The target is a protein from Lactobacillaceae that contains a ribosomal protein eL8/eL30/eS12/Gadd45 domain. The site combines helices with neighboring loops, and the binder is a nanobody of 121 residues.

Target sequence: MTPEQQLLNLLGLAQRAGQLVTGEPMVLAAIKAGNIRFLWVANDMGASSKKKLTDKASFYHVPVSTAFNVAELSQATGRQRSALGVSNAGFAKKMQTLLDKMK

Starting nanobody: EVQLVESGGGLVQPGGSLTLSCAASGFPVSSRQMAWYRQAPGKKRELVAGILRNGNTAYADSVKGRFTISRDNAKNSVYLQMNSLRAEDTAVYYCAAQDDYNDDAGNFKYWGQGTLVTVSS

Folding the sequences together gives this model.
Amino acid sequence: MTPEQQLLNLLGLAQRAGQLVTGEPMVLAAIKAGNIRFLWVANDMGASSKKKLTDKASFYHVPVSTAFNVAELSQATGRQRSALGVSNAGFAKKMQTLLDKMK
Amino acid sequence: EVQLVESGGGLVQPGGSLTLSCAASGFPVSSRQMAWYRQAPGKKRELVAGILRNGNTAYADSVKGRFTISRDNAKNSVYLQMNSLRAEDTAVYYCAAQDDYNDDAGNFKYWGQGTLVTVSS
Repeated sequence: MTPEQQLLNLLGLAQRAGQLVTGEPMVLAAIKAGNIRFLWVANDMGASSKKKLTDKASFYHVPVSTAFNVAELSQATGRQRSALGVSNAGFAKKMQTLLDKMK
Repeated sequence: EVQLVESGGGLVQPGGSLTLSCAASGFPVSSRQMAWYRQAPGKKRELVAGILRNGNTAYADSVKGRFTISRDNAKNSVYLQMNSLRAEDTAVYYCAAQDDYNDDAGNFKYWGQGTLVTVSS
């Protein structure tokens, strides 16, 4: 199983465990509250929303990845998703490890 | 079959307090991302507070430190404790639940009918 597929499967597990925050207003509020350990932003997300999310994440020192598009994030989680805030440090660490293997 | 019913709105003086309640039916409140939104006349509906499935909370800057969102799983209800109320808090307050079953473009599909909070001297 490729690191990409392992990462998409891990996103599905995080969704089932209730460890993903979705919806731009809620994700922005959760970043400010310190509840987000890692942020996924779809690489085909609209430029204004992408900038708003990535700027907020940068200000609060939250790592961001744009490795996947909306279709990939949506299929991995079973819901239409363009941004996913990971609220659990363990999931976030494993996601970073898998991302490092994709290089 | 998902229903959300808000209550607890009313008239209150500046500096006063109110507790809003949201009774949910059709799903456990712990199974979804829940939120309070508000809409003042002539303004867009805005997020006030949210509670995540894991129980963590988040607030709009304008209410942080004054409002507290909470959840009671036994009563299947979500609450908003509003303290130190100001005139700018005057709005219709809505309870909202995230849809776990549909690929809806909107983040929150289910909304209550709202409860009016008026802060006036």

Residues are numbered sequentially along each chain, with no antibody scheme applied. On the target, a loop from G18 to T22 leads from the helix bearing Q15 and R16 toward the helix bearing P25, M26, A29, A30 and K32. N35, S87 and a basic loop containing R79, Q80 and R81 also border the site. All structures and effects described here are computed, and none has been confirmed by experiment. Each mutation is made in the working design, the best one so far, and is judged against it.

The first design introduces D100->P in CDR3 of the nanobody, where the aspartate backbone forms a hydrogen bond with target R79. The mutation is predicted to be deleterious, and the starting sequence is retained. No reliable binding pose emerges. Proline removes a negative charge and restricts the backbone, and either change could disturb the approach to R79.

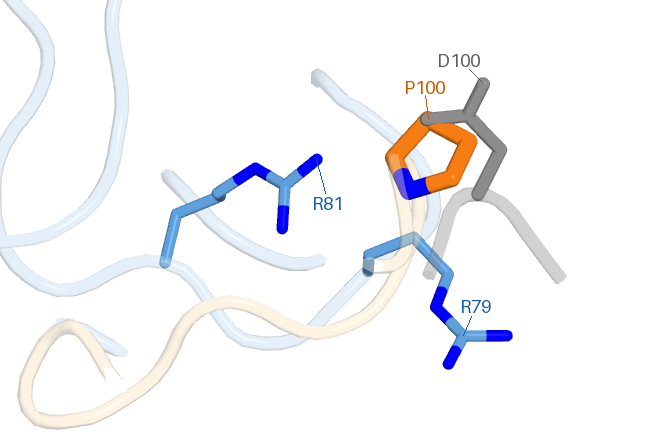
D100->P is shown with target R79 and R81, with the old side chain in gray, the new one in orange and target residues in blue. In every panel, a dashed line is a polar contact in that particular model; the text goes by what most predictions agree on, which may be fewer bonds.

Y101->D replaces the adjacent CDR3 tyrosine, which only grazes target R79. This design ranks about level with the working design and is not adopted. The model cannot place it with confidence, so there is no evidence that the added carboxylate pairs with the arginine.

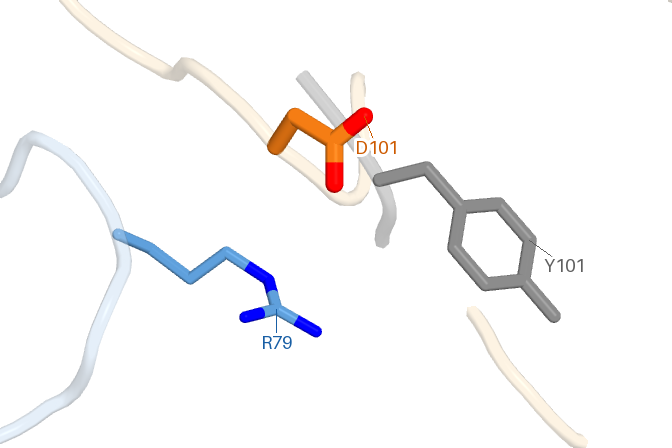
Y101->D is shown beside target R79.

In CDR2, N56->L alters a residue that rests against target N35. The mutation is expected to enhance affinity greatly, and it enters the working design. Leucine keeps the contact with N35, while binder N54 gains a hydrogen bond to target Q19, binder Q98 gains one to the backbone of target T22, and binder N102 meets target Q80. A nonpolar side chain may seat CDR2 more snugly, with effects that spread across the interface.

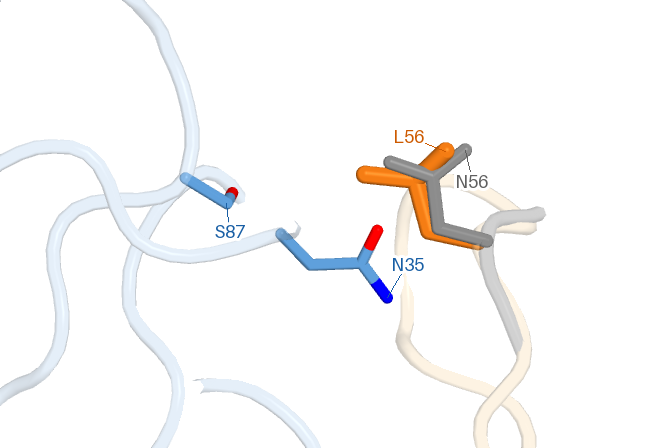
N56->L is shown with target N35 and S87.

Binder N54, which hydrogen bonds to target Q19 and S87, is the subject of N54->D. By the model, this design is far less likely to bind, and it is discarded. Its pose is uncertain. Aspartate has nearly the shape of asparagine, so the likely cost lies in exchanging a hydrogen bond donor for a charged acceptor.

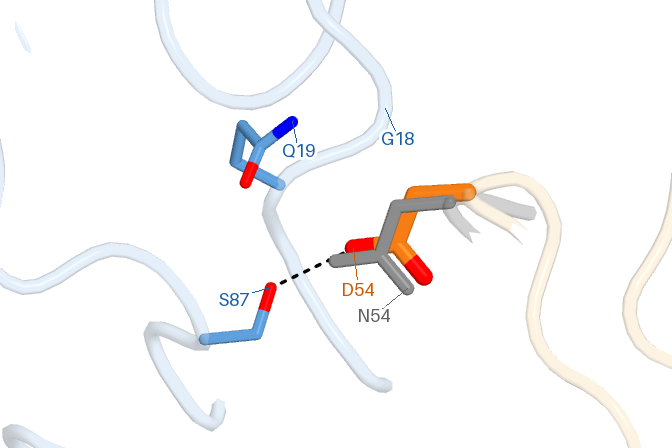
N54->D is shown with target G18, Q19 and S87.

D100->E lengthens a CDR3 residue that now holds target R79 through both a backbone hydrogen bond and a salt bridge. The change is predicted to be neutral, and aspartate stays. Glutamate preserves the backbone bond but not the salt bridge, and binder L52 and N102 lose their respective contacts with target M26 and Q80. The exact geometry of the ion pair appears to be dispensable.

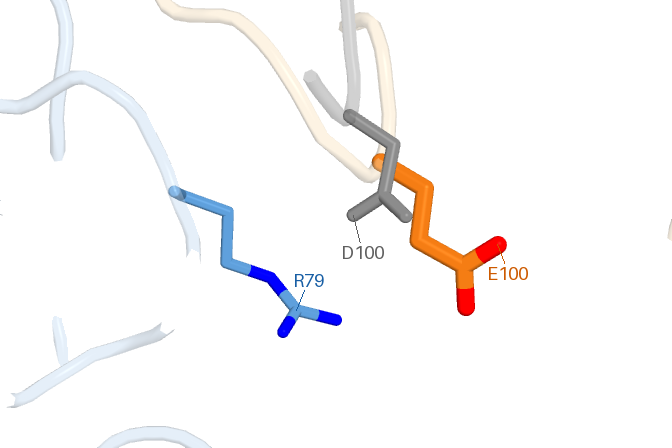
D100->E is shown beside target R79.

G50->N adds a side chain at a CDR2 position that makes only glancing contact with target M26. The result is computed to be strongly unfavorable, so glycine remains. The model offers no dependable pose, but there may be too little room for a polar amide next to the methionine.

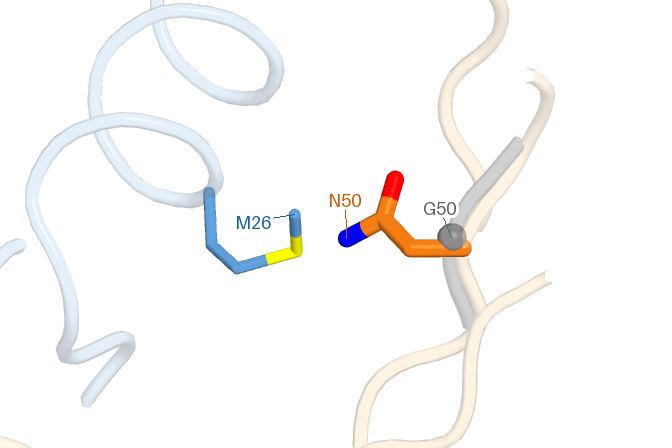
G50->N is shown beside target M26.

R53->N shortens a CDR2 residue that hydrogen bonds to the backbone of target Q15 and lies against target G18. The design ranks lower and is set aside. Asparagine makes no consistent contact with the target, although the backbone of binder D100 gains a hydrogen bond to target R81. The shorter side chain probably cannot span the distance to Q15.

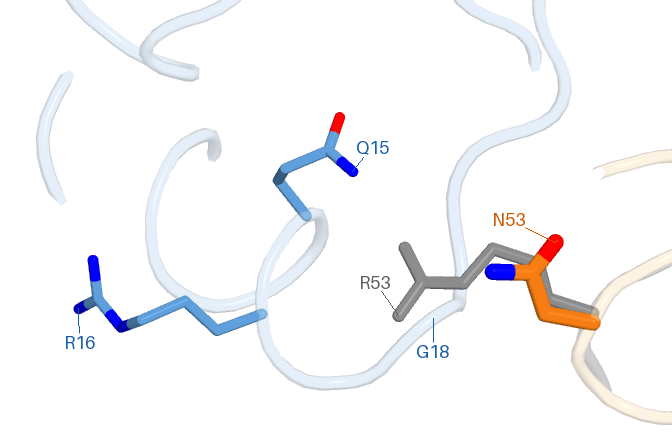
R53->N is shown with target Q15, R16 and G18.

Y101->L removes an aromatic ring from CDR3, at a residue whose backbone now hydrogen bonds to that of target Q80. Predicted affinity is essentially unchanged, and tyrosine is kept. Leucine just brushes target R79. Since aspartate is also tolerated here, the side chain at this position seems to contribute little.

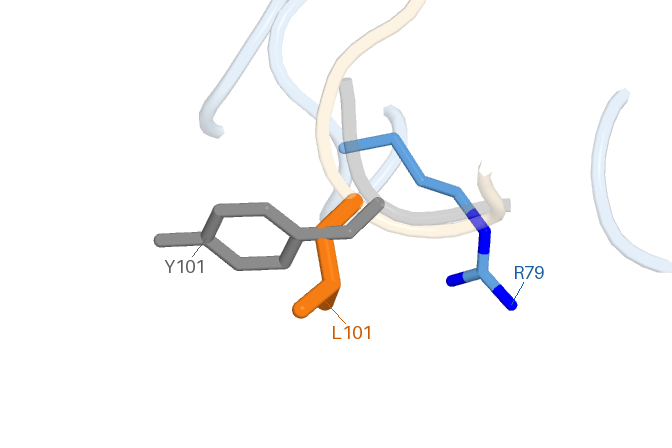
Y101->L is shown beside target R79.

L52->V trims a CDR2 leucine that sits against target V21 and M26. The mutation is predicted to be beneficial and joins L56 in the working design. Valine retains only the contact with V21. Binder Q33 shifts from target V21 to M26, while binder N102 and F108 draw away from target Q80 and M26, respectively. A compact, beta-branched side chain may fit this hydrophobic spot with less strain, even though it touches less of it.

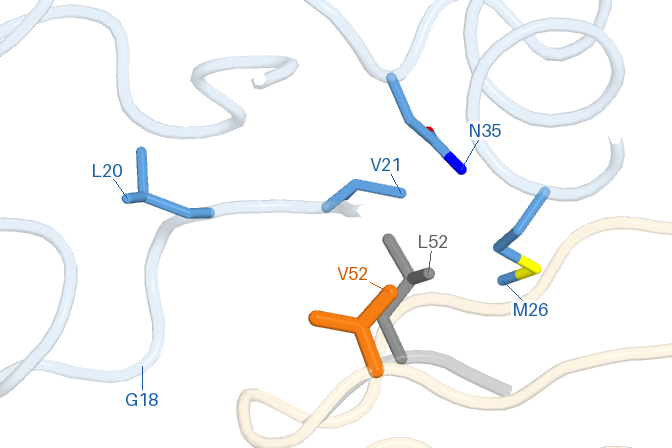
L52->V is shown with target G18, L20, V21, M26 and N35.

R53->G deletes a binder side chain that now bonds to the backbones of target Q15 and R16 while covering G18. A large reduction in affinity is expected, and arginine is retained. Glycine has no persistent contact, and new packing between binder N54 and target G18 does not compensate. The lost hydrogen bonds probably account for the effect, perhaps together with a more flexible loop.

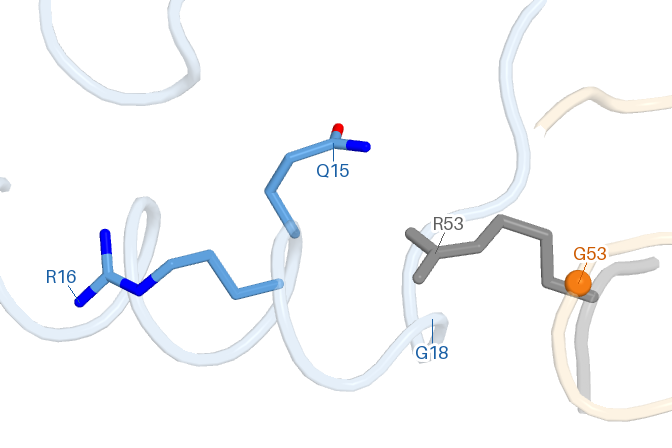
R53->G is shown with target Q15, R16 and G18.

N54->Y places an aromatic ring where the binder's asparagine lies against target Q19 and hydrogen bonds to both Q19 and S87. This design ranks far lower and is dropped. It yields no trustworthy pose. Taken with the aspartate result, this suggests that the position needs a small, neutral side chain able to donate a hydrogen bond.

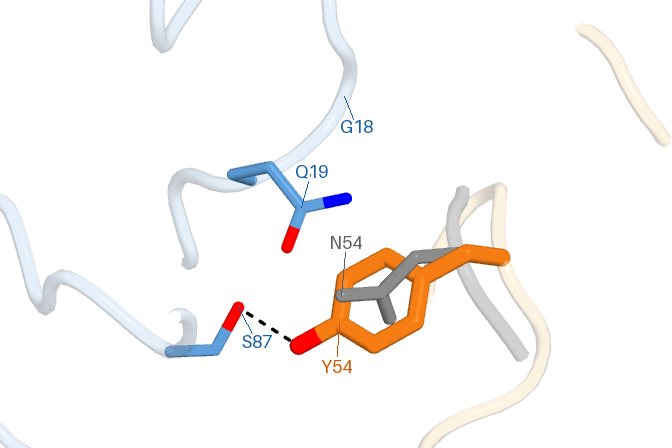
N54->Y is shown with target G18, Q19 and S87.

In CDR3, N102->S changes a residue that now scarcely reaches target Q80. The computed effect is negligible, and the working design stands. The serine forms a hydrogen bond to target R81 through its backbone, which shows that an added contact need not improve the prediction.

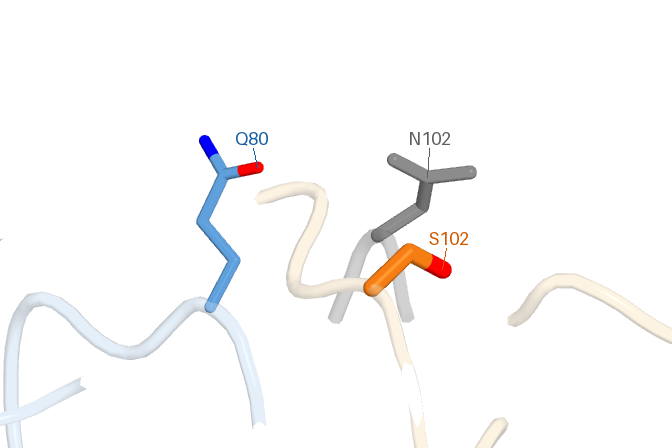
N102->S is shown beside target Q80.

D100->A removes the binder carboxylate that forms a salt bridge with target R79. The mutation is predicted to be strongly deleterious and is not kept. Alanine makes a backbone hydrogen bond to R79, and binder Y101 and D104 gain bonds to the backbones of target Q80 and S82, respectively. Glutamate is tolerated here even without a salt bridge, whereas alanine and proline are not, so negative charge near the basic loop is probably what matters.

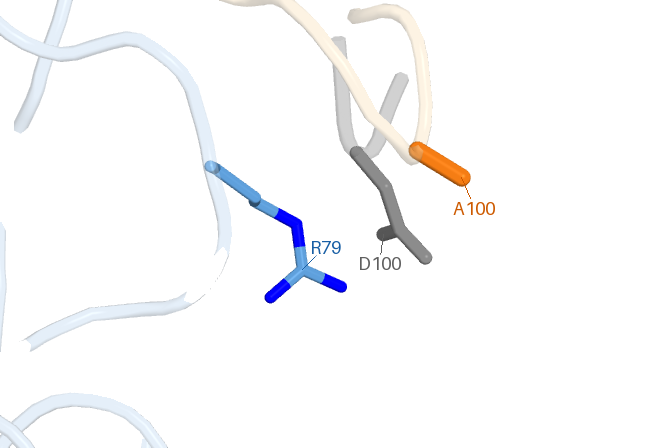
D100->A is shown beside target R79.

D103->W replaces a CDR3 aspartate that hydrogen bonds to target T22 and lies against target R81 in a salt bridge. The model finds this design much less likely to bind, and aspartate remains. Tryptophan merely skims target Q80 and S82. Its large ring apparently finds no surface that could repay the lost polar interactions.

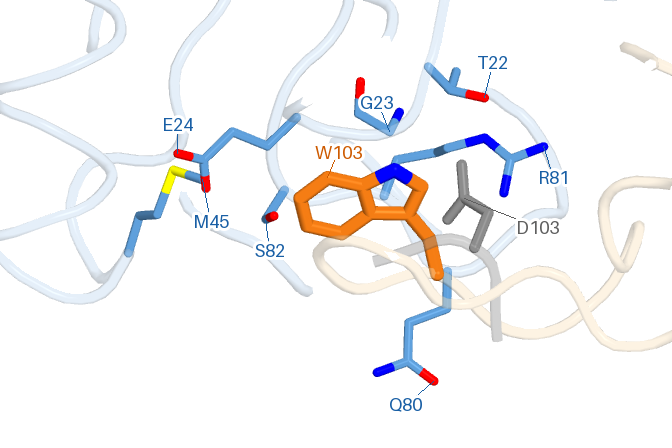
D103->W is shown with target T22, Q80, R81, S82 and neighboring residues.

R53->W puts an indole in place of the binder's guanidinium group, at the residue that engages the backbones of target Q15 and R16 and rests on G18. The substitution is computed to be highly unfavorable and is rejected. No pose can be assigned with confidence. Bulk does not seem to substitute for arginine, whose combination of reach and hydrogen bond donors is also missing from asparagine and glycine.

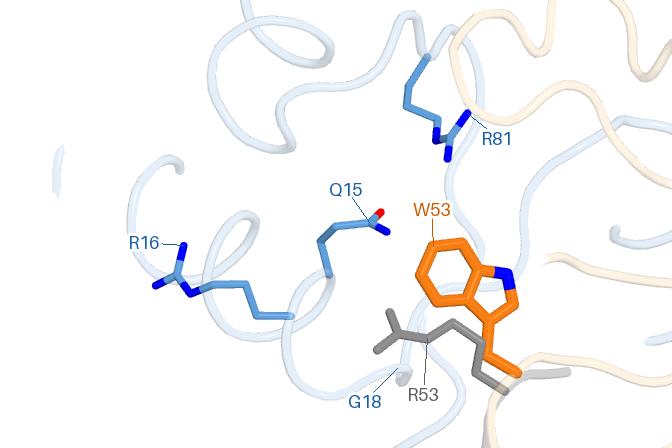
R53->W is shown with target Q15, R16, G18 and R81.

I51->F enlarges a CDR2 residue that has only marginal contact with target M26. The design ranks far below the working design, which keeps isoleucine. Phenylalanine touches M26 just as lightly, and binder F108 regains its contact with that methionine. These contacts do not explain the result, though the ring might disturb packing within the nanobody.

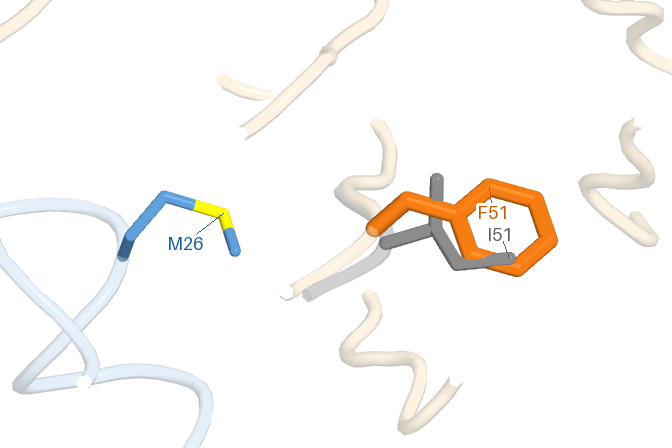
I51->F is shown beside target M26.

V52->I adds one carbon to the binder residue that rests on target V21. The mutation is predicted to be neutral, so valine stays. Isoleucine maintains that contact, while binder D103 ceases to pack against target R81. The similar standing of valine and isoleucine supports the idea that beta branching suits this position.

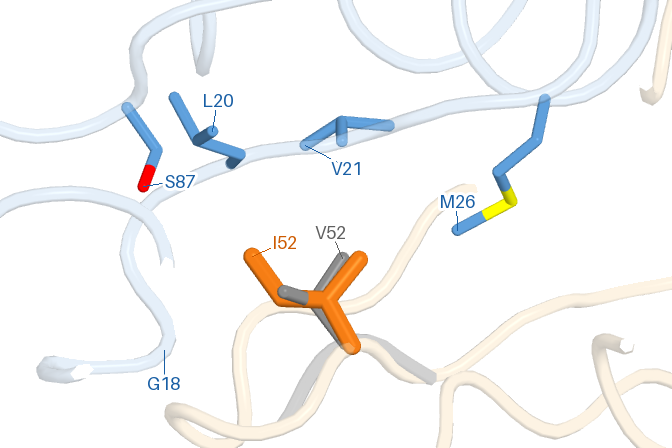
V52->I is shown with target G18, L20, V21, M26 and S87.

V52->W brings an aromatic side chain to the same contact with target V21. It is expected to reduce affinity and is not carried forward. Tryptophan reaches target V21, M26 and A30, and binder F108 also meets M26, but framework residue L47 loses target P25. The ring may gain its local contacts by displacing the rest of the nanobody from the helix.

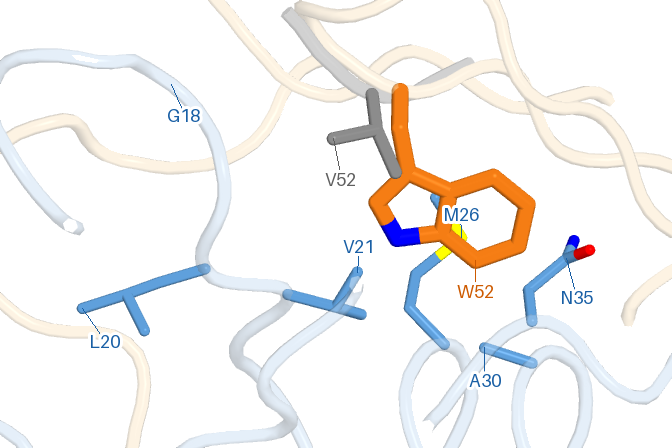
V52->W is shown with target G18, L20, V21, M26, A30 and N35.

Q98->E converts an amide to a carboxylate at a CDR3 residue that lies against target T22 and hydrogen bonds to it. The mutation is computed to be favorable and is adopted. Glutamate keeps the hydrogen bond and also packs against target R81, forming a salt bridge, while binder D103 gives up its own packing there. The gain probably comes from adding a complementary charge with almost no change in shape.

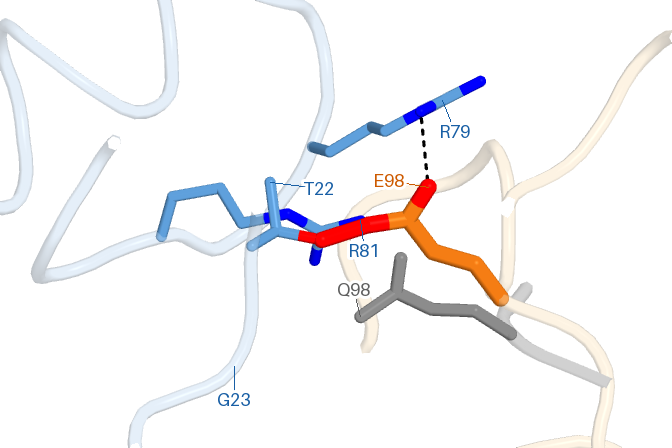
Q98->E is shown with target T22, G23, R79 and R81.

The best design overall combines L52->V, N56->L and Q98->E. It ranks far higher than the starting nanobody, and its interface is predicted with confidence.

Final nanobody: EVQLVESGGGLVQPGGSLTLSCAASGFPVSSRQMAWYRQAPGKKRELVAGIVRNGLTAYADSVKGRFTISRDNAKNSVYLQMNSLRAEDTAVYYCAAEDDYNDDAGNFKYWGQGTLVTVSS

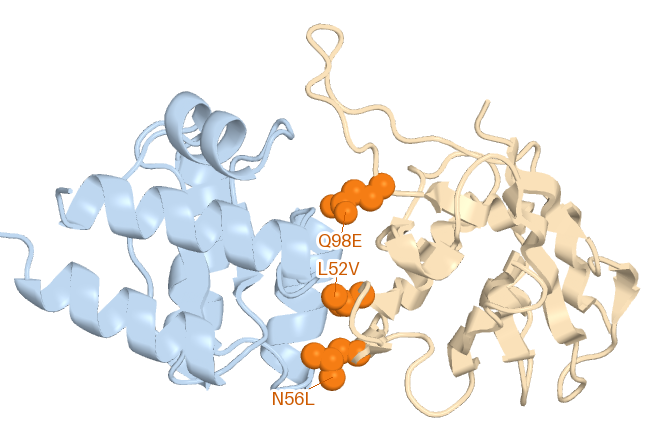
The final complex is shown with the target in pale blue, the nanobody in pale orange and the side chains that differ from the start as orange spheres.

Against this target, the predictions favor a closely fitted CDR2 and an acidic CDR3. In CDR2, they call for valine or isoleucine at position 52 against target V21, and for leucine over asparagine at 56 against target N35. Arginine is preferred at 53, where it reaches the backbone of target Q15, despite the nearby positive charge of target R79. Asparagine is preferred at 54, where it hydrogen bonds to target G18, Q19 and S87.

In CDR3, the model favors glutamate at 98 for target T22 and R81, and either acidic residue at 100 near target R79. Aspartate is much preferred to tryptophan at 103, although it is not among the principal contacts of the final complex. Positions 101 and 102 tolerate the substitutions tried. Other modelled contacts remain untested by mutation: binder Q33 with target T22, binder L47 and A58 with the helix around target M26, binder T57 with target N35, and binder D61 with target K32.

The predictions argue against bulky aromatic residues at binder positions 51 through 54, asparagine in place of G50, a shortened side chain at 53, a negative charge at 54 and loss of the charge at 100. Added contact alone brings no dependable gain in predicted affinity, and added negative charge is favored only where it is seen to meet a basic partner.